Edits to a minibinder against the transketolase C-terminal section

The target is the C-terminal section of transketolase from Streptococcus pneumoniae.

Target sequence: MNQTLDLKGLKYIRTIRKAPVPVYQGGEDFSKGYIELRHGEDVVIVASGIMVAPSIRVADELSKLGYSVGVIDLFRIKPIPEQIKTMLSGKTIFTVENHNQIGGIGSALCELFSDDGITKIHRMGVQERFGQVGKMDYLLNEYGLSESNIKEKVLEIYNAR

Starting binder: PSVEEMEEEVIEFVLELLGLSEDDVYINIDWRRDEYGNYYFYLDVYLKNSPDYYETEVILGPQ

All structures and effects on binding here were computed rather than measured, and may be mistaken.

Trial 1. E16D/V58I edited the binder's helix and third strand. Glu16 had hydrogen-bonded to and rested on target Thr4, while Val58 lay against target Ile13. Predicted affinity was essentially unchanged, so the starting design remained the incumbent. The shorter Asp16 only grazed the target, whereas Ile58 reached target Leu7 as well as Ile13. Either both changes mattered little or they offset each other.

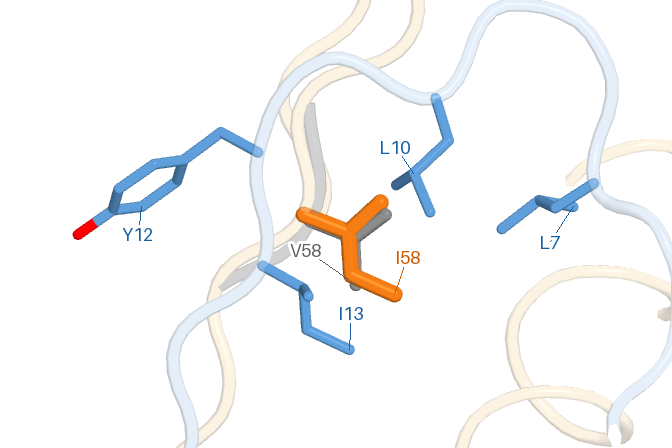
V58I near target Leu7, Leu10, Tyr12 and Ile13, with the old side chain in gray (overlaid on the new pose), the new one in orange and target residues in blue. In every panel, a dashed line is a polar contact in that particular model; a bond that most other predictions lack is treated as absent in the text.

Trial 2. L60G removed a side chain from the binder's third strand, where Leu60 had nestled against target Leu7, Gly9 and Leu10. Predicted affinity fell, and the incumbent stayed. The variant could not be placed reliably on the target. Glycine offers no nonpolar side chain and makes a strand more flexible, and either effect could explain the loss.

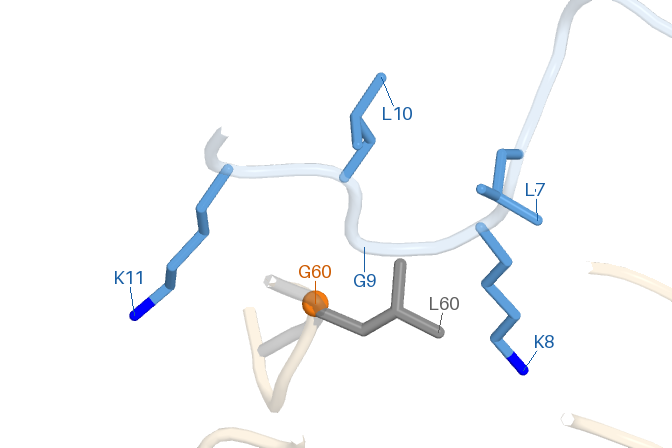
L60G overlaid on the incumbent's pose, beside target Leu7 through Lys11.

Trial 3. T56D put a charge in the same strand. Binder Thr56 had touched target Ile13 and Thr15, hydrogen-bonding to the latter. The edit was computed to be unfavorable and was dropped. No trustworthy pose emerged. Threonine's branched shape suits strands, whereas aspartate is a poor strand former and would probably be costly to bury beside an isoleucine.

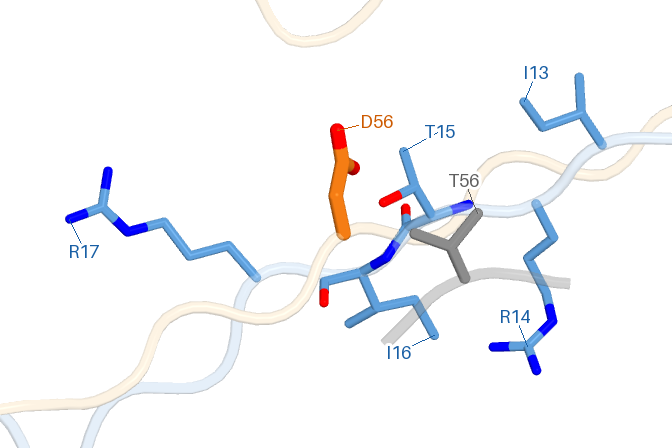
T56D overlaid on the incumbent's pose, beside target Ile13 through Arg17.

Trial 4. L60I exchanged the binder leucine lying on target Leu7, Gly9 and Leu10 for its isomer. Predicted affinity barely moved, and the incumbent was retained. Ile60 met the same partners, although binder Gln63 lost its hydrogen bond to the backbone of target Lys8. Taken with trial 2, this suggested that position 60 needed nonpolar bulk but tolerated different branching.

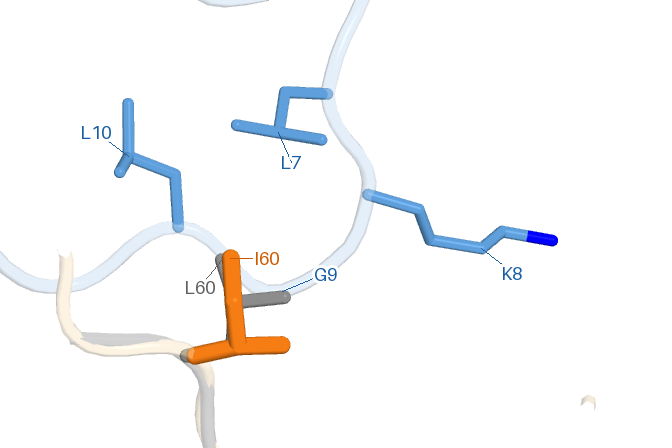
L60I near target Leu7 through Leu10, with the old binder overlaid on the new pose.

Trial 5. E9G/L17I changed the binder's helix, where Glu9 had only brushed target Leu7 and Leu17 had leaned on target Ile13. The pair was computed to be about neutral and was not kept. The new glycine still grazed Leu7, and Ile17 made no consistent contact. Both positions seemed peripheral, perhaps because other binder residues also covered Leu7 and Ile13.

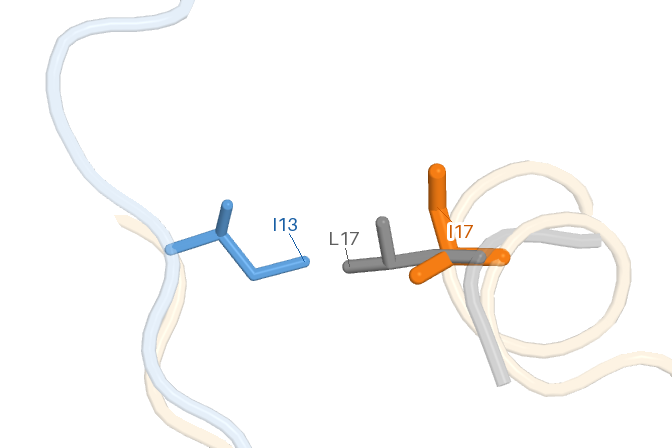
L17I beside target Ile13.

Trial 6. D52E lengthened an acidic side chain in the loop before the binder's third strand. Asp52 had formed a salt bridge with target Arg17 and touched Arg17 and Ala19. Predicted affinity rose, making this variant the incumbent. Glu52 kept the salt bridge and the packing on Arg17. Elsewhere, binder Tyr26 gained a hydrogen bond to the backbone of target Ser31 and contact with Phe75, and binder Asn28 reached target Ile77, while some other packing was lost. The extra methylene may have let the binder settle differently without breaking the charge pair.

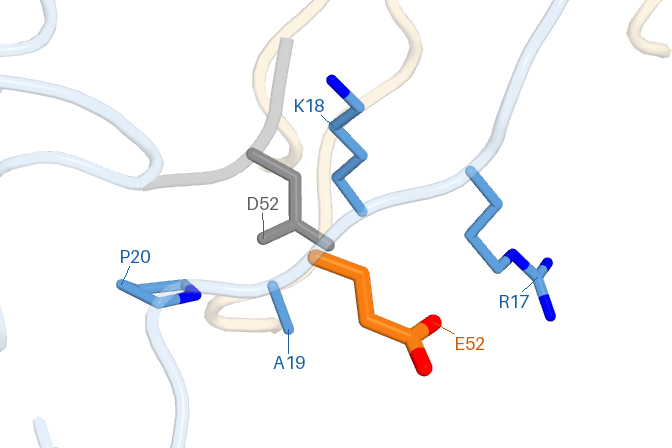
D52E near target Arg17, Lys18, Ala19 and Pro20.

Trial 7. Y26F/Y53W altered aromatic residues on the binder's first and third strands. Tyr26 had bonded to the backbone of target Ser31 and touched Gly33, Phe75 and Arg76. Tyr53 had paired backbones with target Lys18, rested on Lys18, Ala19 and Gly49, and hydrogen-bonded to the backbone of Ile50. Predicted affinity was higher, and both edits were carried forward. Phe26 kept its neighbors without the hydrogen bond. Trp53 preserved the backbone pairing, gave up the bond to Ile50 and extended its packing to Pro20 and Ile50. Broader nonpolar coverage plausibly outweighed the lost bonds, though neither edit was tested alone.

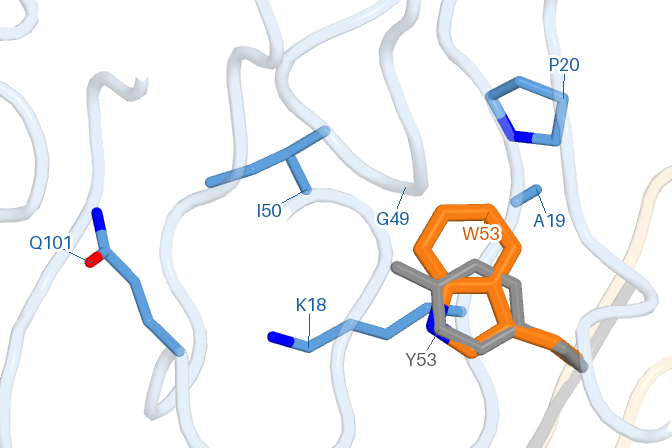
Y53W among target Lys18, Ala19, Pro20, Gly49, Ile50 and Gln101.

Trial 8. I29Q/K48F replaced binder Ile29, a first-strand residue that scarcely reached target Lys78, and Lys48, a loop residue resting on target Ser31. The combination was computed to be favorable and became the incumbent. Gln29 merely skimmed target Asn100. Phe48, however, lay against target Arg76, Ile77 and Lys78 and made a backbone hydrogen bond to Arg76, while binder Phe26 shifted onto target Ile77, Gly103 and Gly104. Phe48 was the likelier contributor, since a ring can cover the aliphatic stems of basic residues that would repel a lysine, but its effect was not isolated.

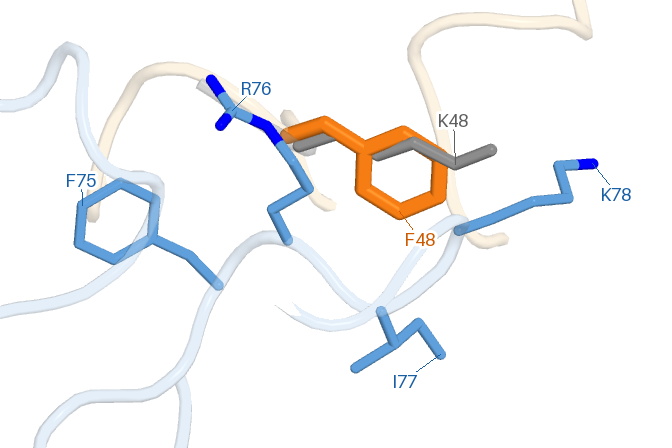
K48F near target Phe75 through Lys78, with the old binder overlaid on the new pose.

Trial 9. E52D/G61L edited the loops flanking the binder's third strand. Glu52 had been salt-bridged to target Arg17 and touched Lys18 and Ala19, and Gly61 had paired backbones with target Gly9. Predicted affinity fell sharply, so the incumbent stood. Asp52 retained the salt bridge, and Leu61 kept the pairing while adding contact with target Gly9 and Lys11, but binder Asn38 lost its hydrogen bond to Lys11. Undoing trial 6 probably cost something, and leucine may have crowded the strand's end, although the contacts hardly explained so large a fall.

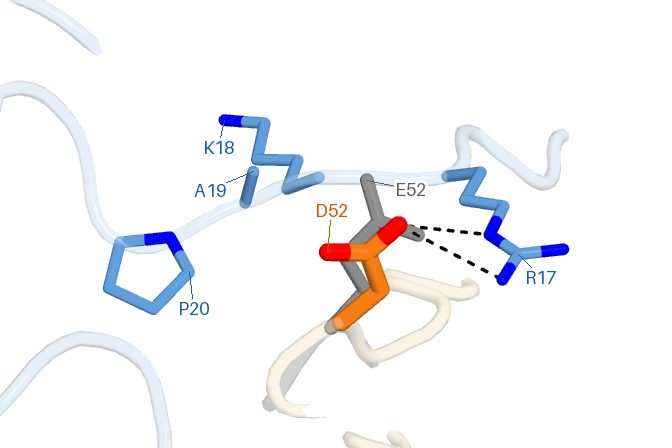
E52D near target Arg17, Lys18, Ala19 and Pro20.

Trial 10. F26Y/W53Y restored the binder's original tyrosines. Phe26 had sat on target Ile77, Gly103 and Gly104, and Trp53 had covered target Lys18, Ala19, Pro20, Gly49 and Ile50. Predicted affinity was much lower, and the reversal was discarded. Tyr26 touched Phe75, Ile77 and Gly104. Tyr53 regained its bond to the Ile50 backbone but packed only on Lys18 and Gly49. New polar contacts elsewhere, including bonds to target Lys78, did not compensate. As in trial 7, the less polar pair apparently suited these surfaces better.

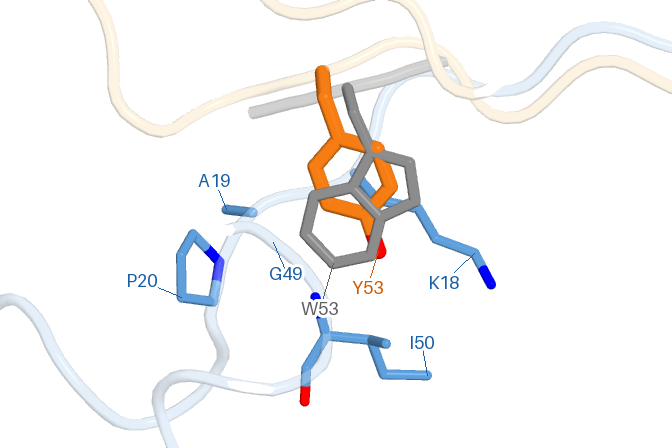
W53Y among target Lys18, Ala19, Pro20, Gly49 and Ile50.

Trial 11. N49S/E57D shortened binder Asn49, a loop residue hydrogen-bonded to target Arg76, and Glu57, a third-strand residue that lay on target Tyr12 and paired backbones with Arg14. The pair was computed to be strongly unfavorable and was set aside. The binder shifted, and its Phe26 left target Ile77, Gly103 and Gly104. Ser49 only brushed target Phe30, while Asp57 kept the pairing but traded Tyr12 for a salt bridge with target Arg129. The longer side chains may have helped hold the incumbent's orientation.

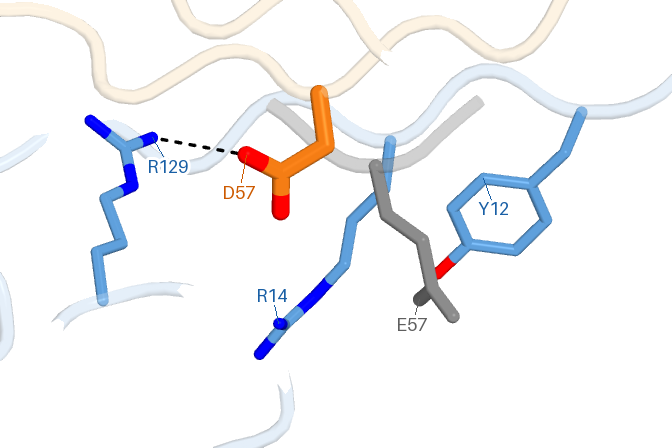
E57D with target Tyr12, Arg14 and Arg129.

Trial 12. V10F/F48V enlarged a binder helix residue that had touched target Leu7 and shrank the loop residue covering target Arg76, Ile77 and Lys78. Predicted affinity fell steeply, leaving the incumbent in place. Phe10 found no stable partner, and binder Phe13 lost target Leu10. Val48 kept the backbone hydrogen bond and contact with Arg76 but no longer reached Ile77 or Lys78. A disturbed helix, an undersized residue 48 or both could have been responsible.

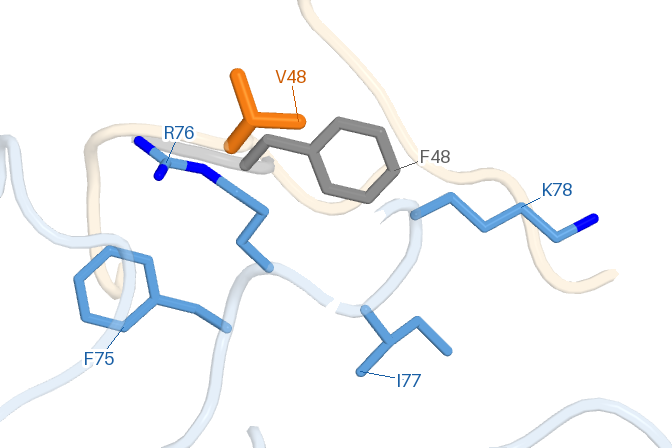
F48V near target Phe75 through Lys78.

Trial 13. F48D/P51Q introduced polar residues into the binder loop. Phe48 had spanned target Arg76 through Lys78, and Pro51 had sat among target Pro20, Tyr24, Phe30 and Phe75. Predicted affinity was far lower, and neither edit was kept. The variant's placement was too uncertain to assign contacts. Lost nonpolar packing and the loss of proline's rigidity were plausible causes, and any attraction between aspartate and the nearby basic residues was apparently insufficient.

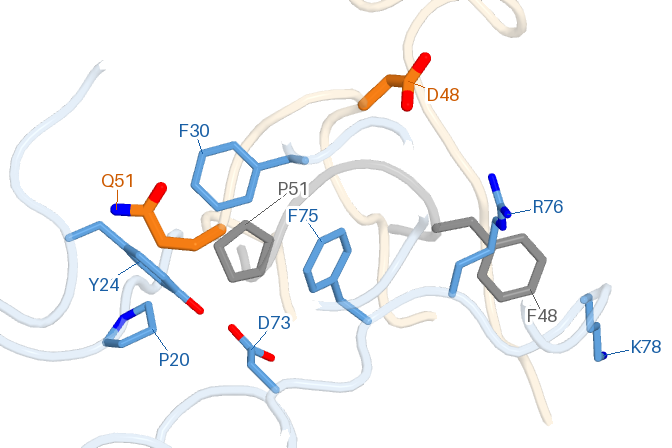
F48D/P51Q near target Pro20, Tyr24, Phe30, Asp73, Phe75, Arg76 and Lys78.

Trial 14. F26W/Y42F changed binder Phe26, which lay on target Ile77, Gly103 and Gly104, and second-strand Tyr42, which touched target Phe130. Predicted affinity held roughly steady, so the incumbent remained. Trp26 kept Ile77 and Gly104 and reached target Ser48 and Ile105, while Phe42 had no persistent contact. The site around position 26 seemed to have room for a larger ring, though a gain there could have masked a loss at 42.

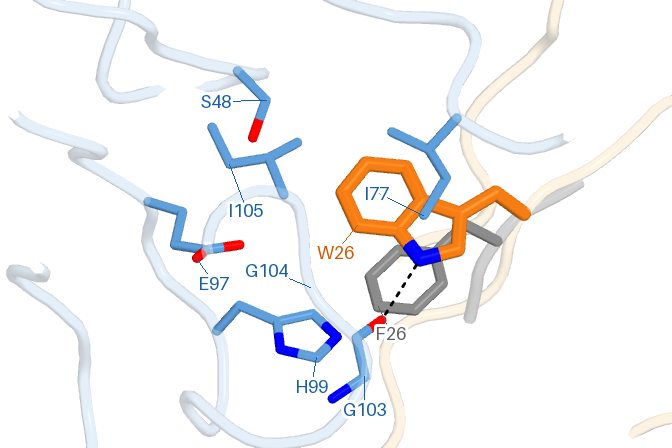
F26W among target Ser48, Ile77, Glu97, His99, Gly103, Gly104 and Ile105.

Trial 15. F48W/E57L enlarged the binder's ring on target Arg76 through Lys78 and removed the charge from its residue lying on target Tyr12. These edits were computed to be highly unfavorable and were dropped. Trp48 kept the packing but lost the backbone hydrogen bond to Arg76, and binder contacts with target Asn100 and Phe130 disappeared. Leu57 preserved both the Tyr12 contact and the pairing with Arg14. The bulkier ring may have displaced the loop, or losing an acid near Arg14 may have mattered.

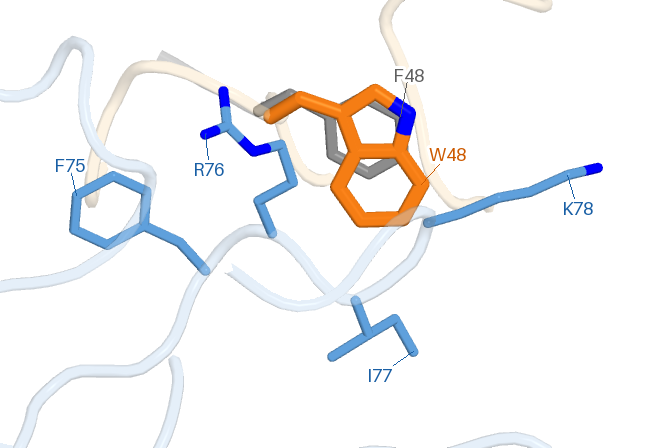
F48W near target Phe75 through Lys78.

Trial 16. E9S/F48Y replaced binder Glu9, which grazed target Leu7, and added a hydroxyl to Phe48, the ring against target Arg76 through Lys78. Predicted affinity fell, and the incumbent was kept. Ser9 remained marginal. Tyr48, like tryptophan, retained the packing but lost the backbone hydrogen bond. Because position 9 had tolerated glycine in trial 5, tyrosine was the likelier cause. Of the residues tried at 48, only phenylalanine was seen to combine the full packing with that bond.

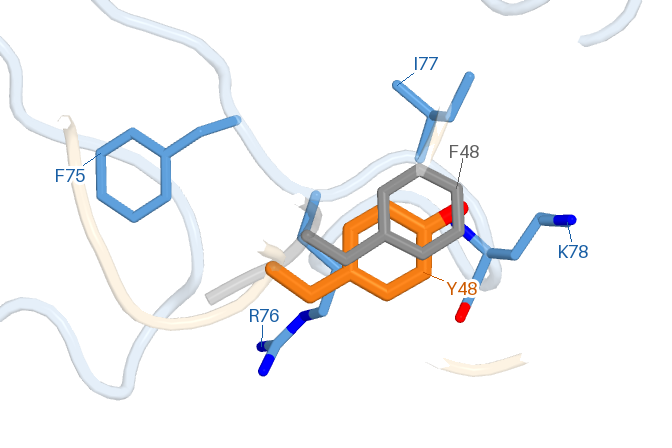
F48Y near target Phe75 through Lys78.

The best design was the incumbent from trial 8, carrying Y26F/I29Q/K48F/D52E/Y53W. Its predicted affinity was far higher than the starting binder's, and its interface was modelled with confidence.

Final binder: PSVEEMEEEVIEFVLELLGLSEDDVFINQDWRRDEYGNYYFYLDVYLFNSPEWYETEVILGPQ

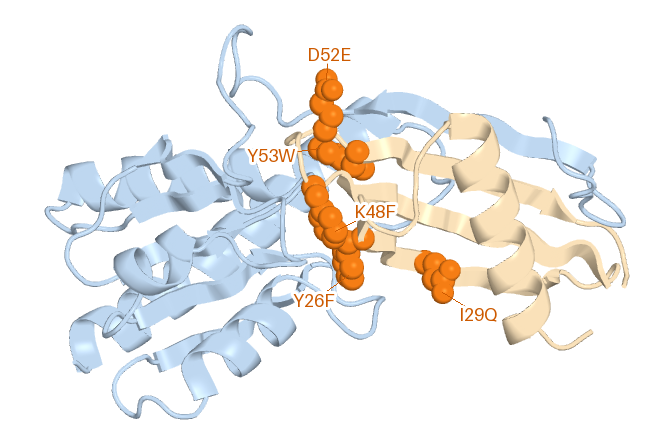
The final complex, with the target in pale blue, the binder in pale orange and side chains that differ from the start as orange spheres.

The predictions favored a binder whose residues 53 to 61 paired backbones with the target between Gly9 and Lys18. Along that strand, they favored Thr56 against target Ile13 and Thr15, and leucine or isoleucine at 60 against target Leu7 and Leu10. Glutamate was preferred at binder position 52, opposite target Arg17. On the evidence of paired edits, they also favored Trp53 over target Lys18 to Pro20, Gly49 and Ile50, phenylalanine or possibly tryptophan at 26 against target Ile77, and Phe48 across target Arg76 to Lys78.

The predictions argued against aspartate at binder position 56 and glycine at 60 and, less directly, against smaller, larger or charged replacements for Phe48 and a return to tyrosines at 26 and 53. Binder Val10, Asn49, Pro51, Glu57 and Gly61 appeared safest left alone, although each was changed only alongside another edit. Helix positions 9, 16 and 17 seemed more forgiving.